# Mutating a helical minibinder against a putative gamma-glutamylcyclotransferase

How can a pair of helices hold on to a surface where acidic side chains lie among valines and prolines? Nonpolar groups benefit from being shielded from water, whereas charged groups pay for burial unless they find a partner. This site, on a putative gamma-glutamylcyclotransferase from Desulfocapsaceae, sets both problems for a 68-residue minibinder.

Target sequence: MNLFTYGTLMVPEIMHQVAGCTLQSVEVSLEGYVRYGVQGEQYPGVTVQDGSSVDGILYLDVGPEALRRLDAFEGKMYSREPVTVMGKNDQKSLEAMVYVFRPEYEHLLTGESWDLQRFLQNGREIFEQQYTGFEELQS

Starting binder: SREFAIKTVETIEREEEVLPELEEKLRRLIEEGAPIKEILSVARTVQRAYIRIRKLFRTLIRALEALQ

Folding the sequences together gives this model.
Amino acid sequence: MNLFTYGTLMVPEIMHQVAGCTLQSVEVSLEGYVRYGVQGEQYPGVTVQDGSSVDGILYLDVGPEALRRLDAFEGKMYSREPVTVMGKNDQKSLEAMVYVFRPEYEHLLTGESWDLQRFLQNGREIFEQQYTGFEELQS
Amino acid sequence: SREFAIKTVETIEREEEVLPELEEKLRRLIEEGAPIKEILSVARTVQRAYIRIRKLFRTLIRALEALQ
Repeated sequence: MNLFTYGTLMVPEIMHQVAGCTLQSVEVSLEGYVRYGVQGEQYPGVTVQDGSSVDGILYLDVGPEALRRLDAFEGKMYSREPVTVMGKNDQKSLEAMVYVFRPEYEHLLTGESWDLQRFLQNGREIFEQQYTGFEELQS
Repeated sequence: SREFAIKTVETIEREEEVLPELEEKLRRLIEEGAPIKEILSVARTVQRAYIRIRKLFRTLIRALEALQ
């Protein structure tokens, strides 16, 4: 199973911590979705939007245990959905899954773009201290 | 792949399962004369759910075409 990521999981150290393993990755884009920040949070969500696209990282061969940990980490506001993504270097179509913001929670999306560099500079520390999804990984 | 197509169908079915309840809520709120803002909120949620299902069918068709 391949997993398209567009937010905090694009940070390799965060992905390794959550998935519990090292995964190979490639740069891809997802058409027909838009990425916004989440109200009061350091992480983003994506939702369907014709004409928009999202650049991100595709993690390859994500196993069942890693997916279980990722589902618990992402929580109830996201659902894992099948999509097709495009390789940035070869324009090849790849089958993937993506965590999409559920329609009933879309009112929490700010409508402002979310930026990885801004997250790395200002938001990452807050996210790692405050995001309750890390607690779902404790057993 | 065939597994991906099956998983996409399963995802469509899961998204469809919540719609009857939301549509009944929408009908009830209209019949009761609930505040328009509340009615619109539910109607938009239903609309967004149908948009997601349409996107999933696009994904399914692409996956099936890749099997030809």

All structures and binding effects described here are inferred by computation, not observed in experiments. Each trial mutates the parent sequence, meaning the best design so far, and is compared with it. Mutations always refer to the binder.

## Trial 1: R48F and R52F

Both arginines sit in the binder's second helix. R48 hydrogen-bonds to target T47 and the V48 backbone and forms a salt bridge with E106. R52 hydrogen-bonds to target S79 and the F101 backbone and pairs with E81. With phenylalanine at both positions, does the binder gain or lose affinity?

It is predicted to lose a great deal, and the parent sequence stays. No reliable bound arrangement emerges. Phenylalanine cannot supply those polar links, a plausible cause, though the two mutations cannot be judged separately.

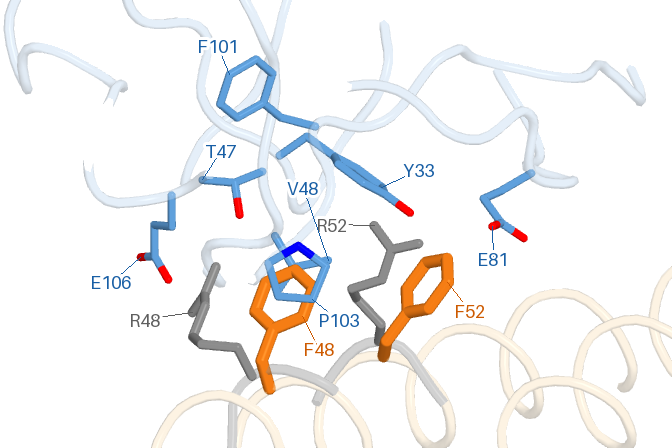
R48F and R52F near target Y33, T47, V48, E81, F101, P103 and E106, with old side chains gray, new ones orange and target residues blue. Throughout, dashed lines are the polar contacts of just the one model drawn; the text follows the consensus of the predictions, so the two can differ.

## Trial 2: K7I

Binder K7, in the first helix, rests against target M1. Does K7I bring about stronger binding than that of the parent sequence?

Yes, stronger binding is predicted, and K7I is carried forward. I7 lies against target M97, and a branched hydrocarbon probably suits these methionines better than a charged lysine does. Elsewhere, binder K55 gains a salt bridge to target D50, while binder T45 loses contact with target P103 and E104.

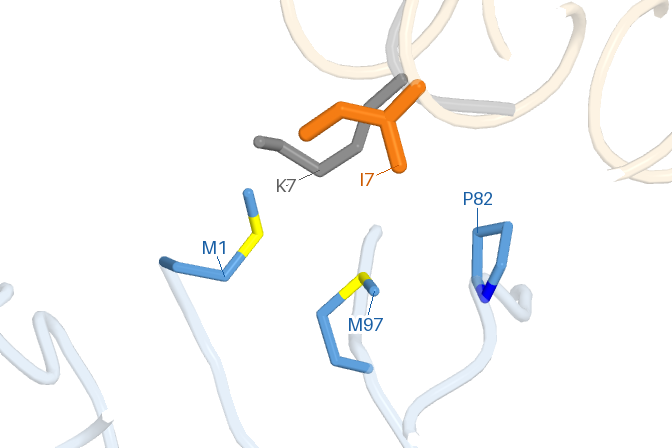
K7I with target M1, P82 and M97.

## Trial 3: R48F and K55F

Binder R48 makes polar links to target T47, V48 and E106. Two turns along, K55 lies against target G32, Y33 and V48, hydrogen-bonds to the G32 backbone and pairs with D50. How would you characterise binding when both become phenylalanine?

Predicted binding is impaired, so neither mutation is kept. F48 touches target P103 and E106, and F55 covers the lysine's former neighbours, but the polar links are gone. Ring contact beside acidic groups seems a poor substitute for them.

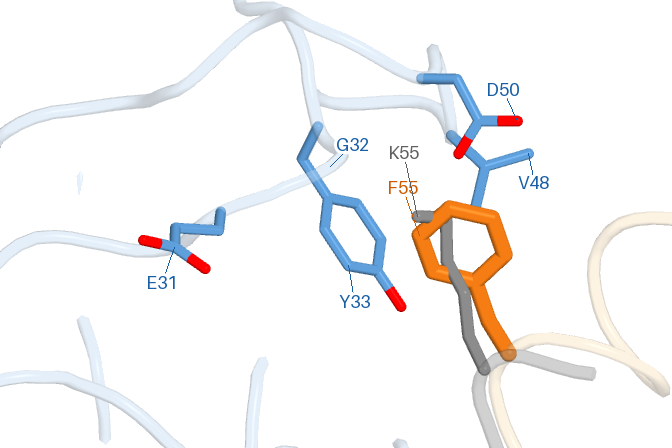
K55F with target E31, G32, Y33, V48 and D50.

## Trial 4: F4K and I7K

In the first helix, F4 nestles against target P82, E95 and A96, and I7 against target M97. Does putting lysine at both positions do anything to binding?

Yes, it sharply weakens predicted binding, and the variant is dropped. It cannot be placed on the target with any certainty. Since I7K merely restores the starting residue, a collapse this severe points to F4K, which probably strips away an important nonpolar contact.

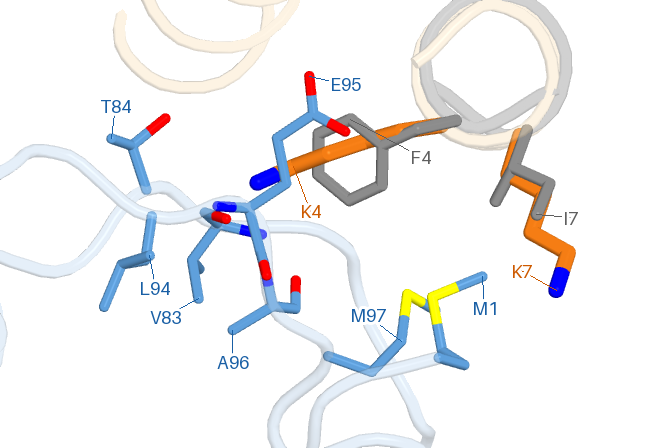
F4K and I7K, overlaid on the parent sequence's pose, with target M1, V83, T84, L94, E95, A96 and M97.

## Trial 5: K55N

Binder K55 spans target G32, Y33 and V48 and forms a salt bridge with D50. Does the K55N variant gain or lose affinity?

Neither gain nor loss is predicted, and the parent sequence stands. The shorter, neutral asparagine only grazes target G32, Y33 and V48. Binder R48 loses its hydrogen bonds to target T47 and V48, while binder R52 gains a salt bridge to target E106. The lysine appears dispensable, perhaps because its neighbours adjust.

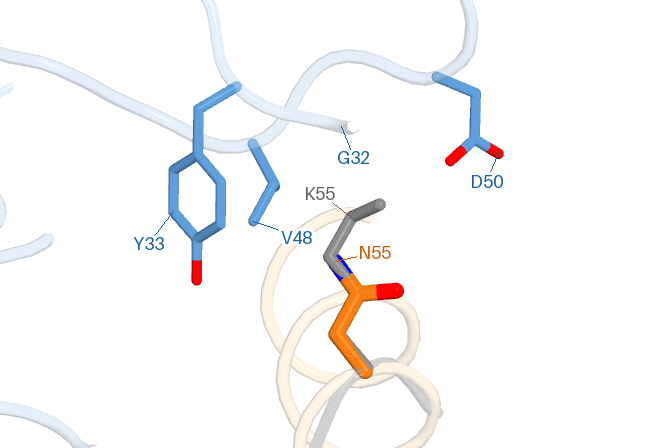
K55N with target G32, Y33, V48 and D50.

## Trial 6: F4W and R48Y

Binder F4 contacts target P82, E95 and A96, while binder R48 links to target T47, V48 and E106. Do tryptophan at 4 and tyrosine at 48 bring about stronger binding?

No, computed binding is far weaker, and both are discarded. No dependable complex is available to explain why. An oversized ring at 4, the missing charge at 48, or both could be responsible.

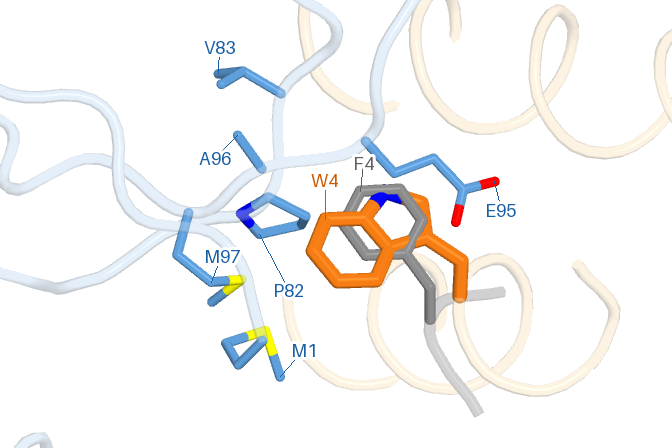
F4W with target M1, P82, V83, E95, A96 and M97.

## Trial 7: I51M and R52A

In the second helix, I51 touches target V48, and R52 lies against target V48 and P103. How would you characterise the outcome of I51M with R52A?

Binding is impaired in the prediction, so the parent sequence stays. M51 still reaches target V48, but A52 hardly does, and it misses P103. Binder K55 also loses its salt bridge to target D50. Shortening the arginine is the likelier cause, although it is not tested alone.

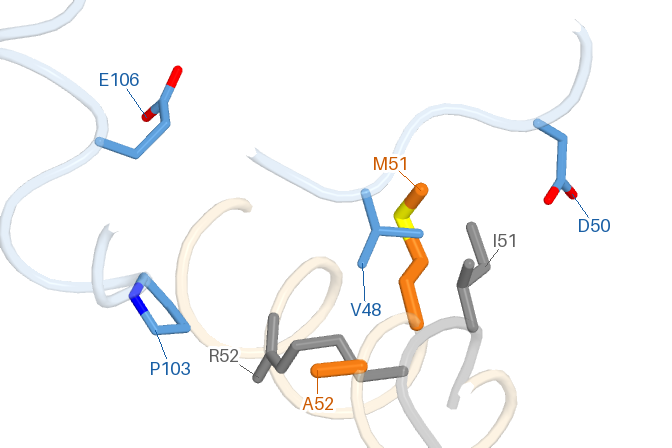
I51M and R52A with target V48, D50, P103 and E106.

## Trial 8: F4W

The ring of binder F4 sits against target P82, E95 and A96. Does F4W on its own do anything to binding?

Yes, it is predicted to weaken binding greatly, and F4 stays. No trustworthy binding mode is found. Tryptophan is aromatic too, so the site apparently depends on size and shape. This mutation alone could account for the loss in trial 6.

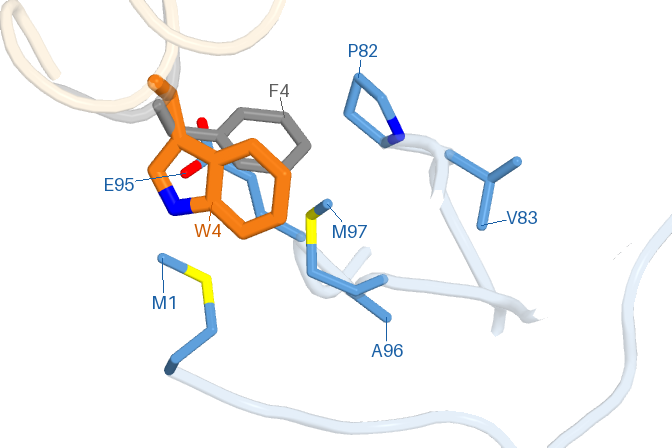
F4W beside target M1, P82, V83, E95, A96 and M97.

## Trial 9: S41A and K55A

Binder S41, in the second helix, has no lasting contact with the target. K55 engages target G32, Y33, V48 and D50. With alanine at both positions, is affinity gained or lost?

Predicted affinity rises, and both mutations join K7I in the parent sequence. A41 still makes no lasting contact, and A55 touches only target V48. At the binder's N-terminal end, however, S1 gains a hydrogen bond to target E95, F4 meets target V83 and T11 meets target E81. Alanine favors helices, and a smaller residue at 55 may let the binder settle differently, but neither mutation can take sole credit.

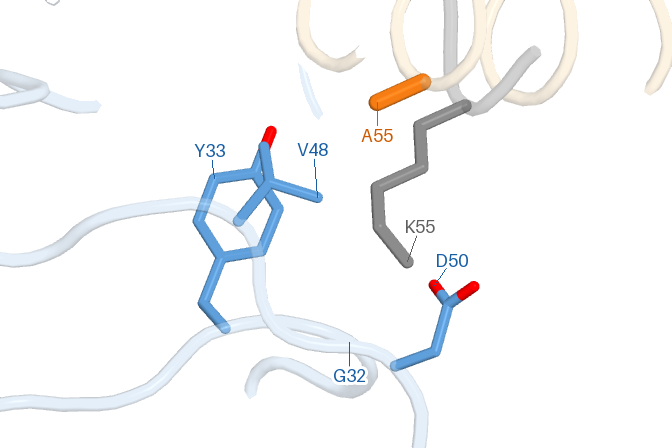
K55A with target G32, Y33, V48 and D50.

## Trial 10: R62K

Late in the second helix, R62 just brushes target T84. Does R62K produce stronger binding?

No, modelled binding matches the parent sequence, which is retained. Lysine brushes the same threonine, and keeping the charge at such a marginal position probably changes little.

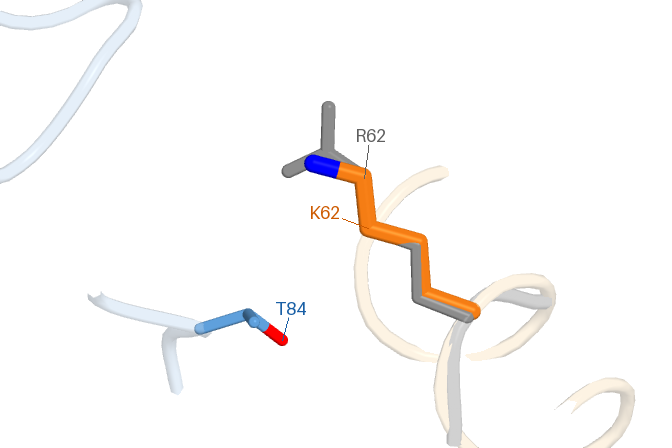
R62K with target T84.

## Trial 11: E15Q and R62N

Binder E15, in the first helix, holds its negative charge near that of target E81, while R62 skims target T84. How would you describe binding after E15Q and R62N?

It is predicted to be essentially unchanged, and neither is adopted. Q15 hydrogen-bonds to target E81, and N62 still skims T84. Binder F4 loses contact with target V83, as does binder R52 with target P103, which may offset any relief from repulsion.

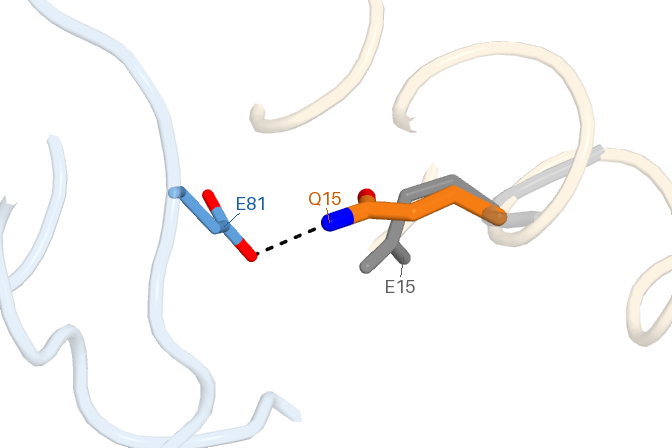
E15Q with target E81.

## Trial 12: A49T and L56V

In the second helix, A49 lightly touches target P103, and L56 rests on target P82. Do A49T and L56V together affect binding at all?

Yes, they strengthen predicted binding, and both enter the parent sequence. T49 remains in light contact with target P103, and V56 only grazes target E81 and P82. Binder T59 gains a hydrogen bond to the target P82 backbone, while F4 loses target V83. The shorter valine may let the helix approach that strand, though its effect is not separated from that of A49T.

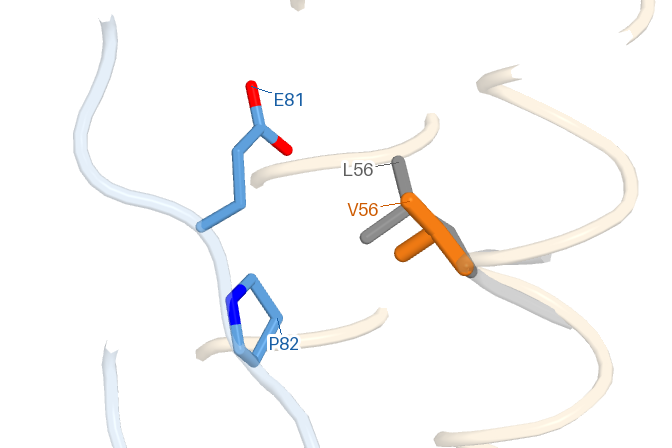
L56V with target E81 and P82.

## Trial 13: T45Y and T49E

Binder T45 lies against target P103 and E104, and T49, a helical turn away, just reaches P103. Does the binder gain or lose affinity with T45Y and T49E?

It suffers a large predicted loss, and the pair is rejected. Y45 keeps the threonine's contacts and adds a hydrogen bond to target E104, but E49 brings a negative charge close to that same glutamate. Binder R48 also stops packing against target P103 and E106. Repulsion, the bulk of tyrosine, or both may outweigh the added bond.

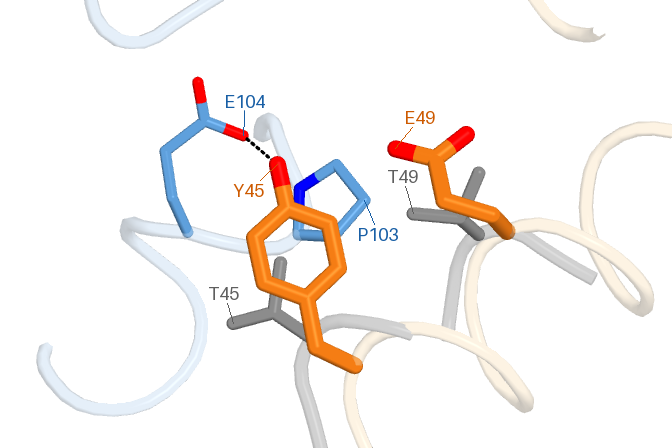
T45Y and T49E with target P103 and E104.

## Trial 14: T11S and R58K

T11, in the binder's first helix, contacts target P82, and R58, in the second, forms a salt bridge with target D50. Do T11S and R58K lead to stronger binding?

No, computed binding is about equal, and the parent sequence stays. S11 retains target P82 and hydrogen-bonds to E81, K58 preserves the salt bridge, and binder R52 gains a hydrogen bond to target S79. The added bonds may simply replace bonds to water.

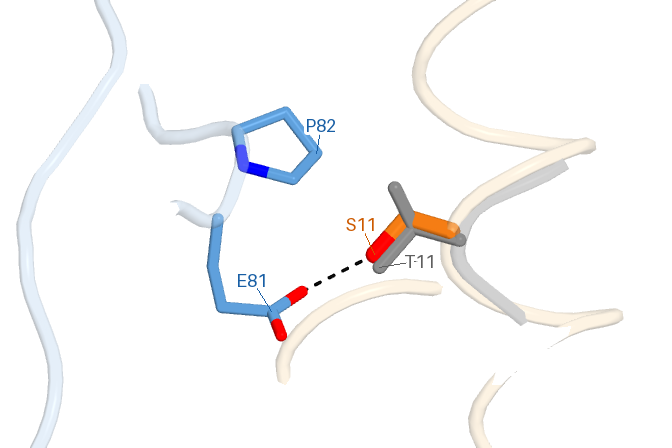
T11S with target E81 and P82.

## Trial 15: R58K

Binder R58 pairs with the carboxylate of target D50. How would you characterise the outcome of R58K alone?

Predicted binding is about the same, so R58 remains. Lysine forms the same salt bridge, suggesting that arginine's particular shape offers no advantage here.

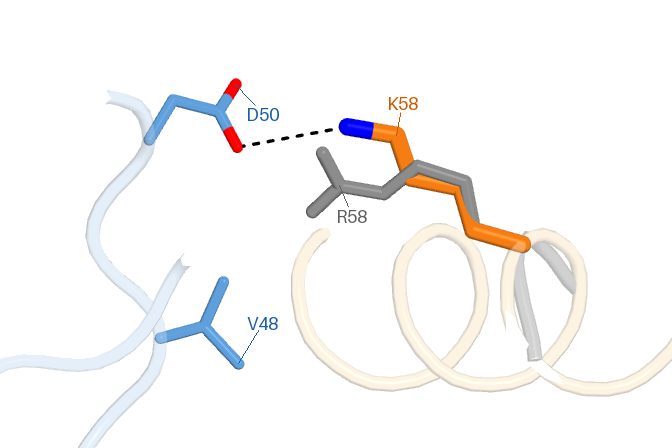
R58K with target V48 and D50.

## Trial 16: E15R and T49M

Binder E15 sits near the similarly charged target E81, and T49 is at the edge of target P103. Do E15R and T49M make any difference to binding?

Yes, they weaken it in the prediction, and neither is kept. R15 forms a salt bridge with target E81 and a hydrogen bond to S79, while M49 scarcely touches target P103. Binder R52 no longer lies against target E81. The arginines may compete, or position 49 may tolerate long side chains poorly; the contacts do not settle it.

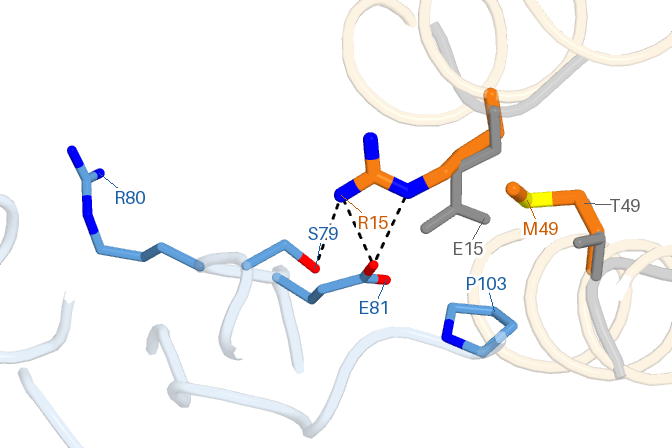
E15R and T49M with target S79, R80, E81 and P103.

## Trial 17: E15Q and R58H

Binder E15 faces target E81, and R58 pairs with target D50. Is affinity gained or lost with E15Q and R58H?

Neither, by the prediction, and the parent sequence holds. Q15 again hydrogen-bonds to target E81, while H58 has no persistent contact. The effects could cancel, but trial 11 also fits the simpler reading that both are small.

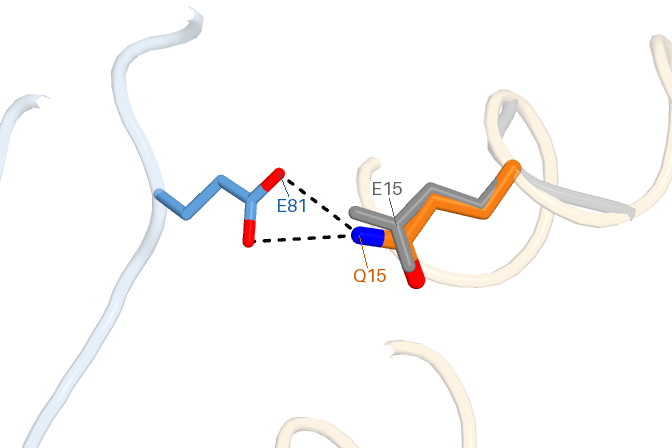
E15Q beside target E81.

## Trial 18: R54K and R58S

R54 and R58, on successive turns of the binder's second helix, each form a salt bridge with target D50. Do R54K and R58S bring about stronger binding?

No, expected binding roughly matches the parent sequence, which is kept. Neither new residue stays in contact with the target. These salt bridges therefore seem to contribute little, perhaps because water competes well for their charges.

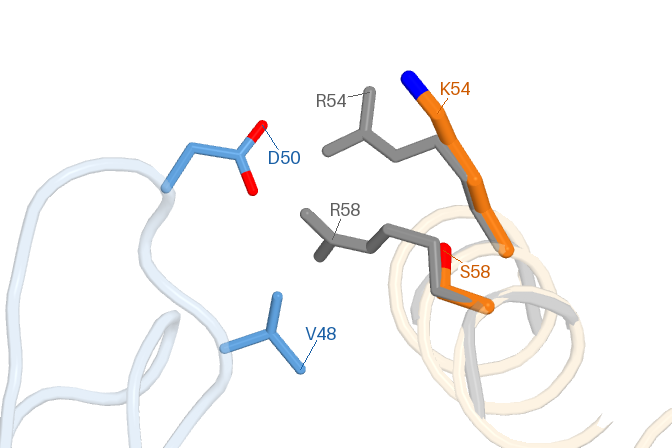
R54K and R58S with target V48 and D50.

## The resulting design

The best design overall comes from trial 12 and carries K7I, S41A, A49T, K55A and L56V. It is predicted to bind far better than the starting binder, with a confidently modelled interface.

Final sequence: SREFAIITVETIEREEEVLPELEEKLRRLIEEGAPIKEILAVARTVQRTYIRIRAVFRTLIRALEALQ

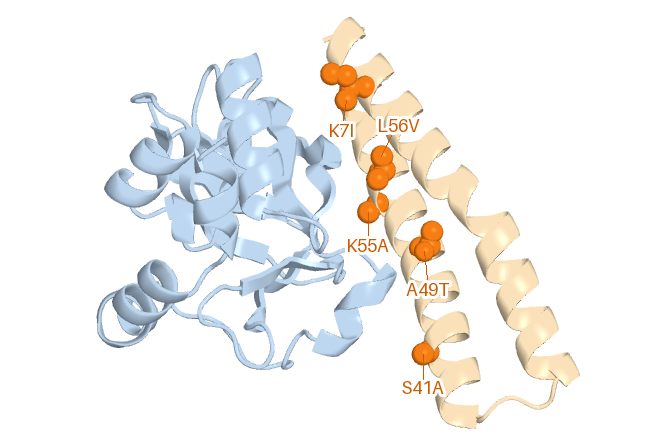
The whole final complex, with the target pale blue, the binder pale orange and side chains that differ from the start as orange spheres.

## What this target wants from a binder

On the first helix, the predictions favor well-fitted nonpolar side chains: phenylalanine at 4 against target P82, E95 and A96, and isoleucine at 7 against target M97. Single mutations support both choices. Binder T8 and T11 add contact with target P82.

On the second helix, they favor keeping arginine at 48, for target T47, V48 and E106, and at 52, for target E81, although these were only replaced alongside other mutations. Binder I51 and A55 cover target V48, and T59 bonds to the target P82 backbone. Compact residues are favored as tested pairs, A41 with A55 and T49 with V56.

The predictions argue against tryptophan or lysine at 4, aromatic replacements for the central arginines, alanine at 52 with methionine at 51, and the pairs T45Y with T49E and E15R with T49M. Positions 54, 58 and 62 tolerate the substitutions tried, as does 15 with glutamine. An added hydrogen bond or salt bridge is not, by itself, a reason to expect tighter binding here.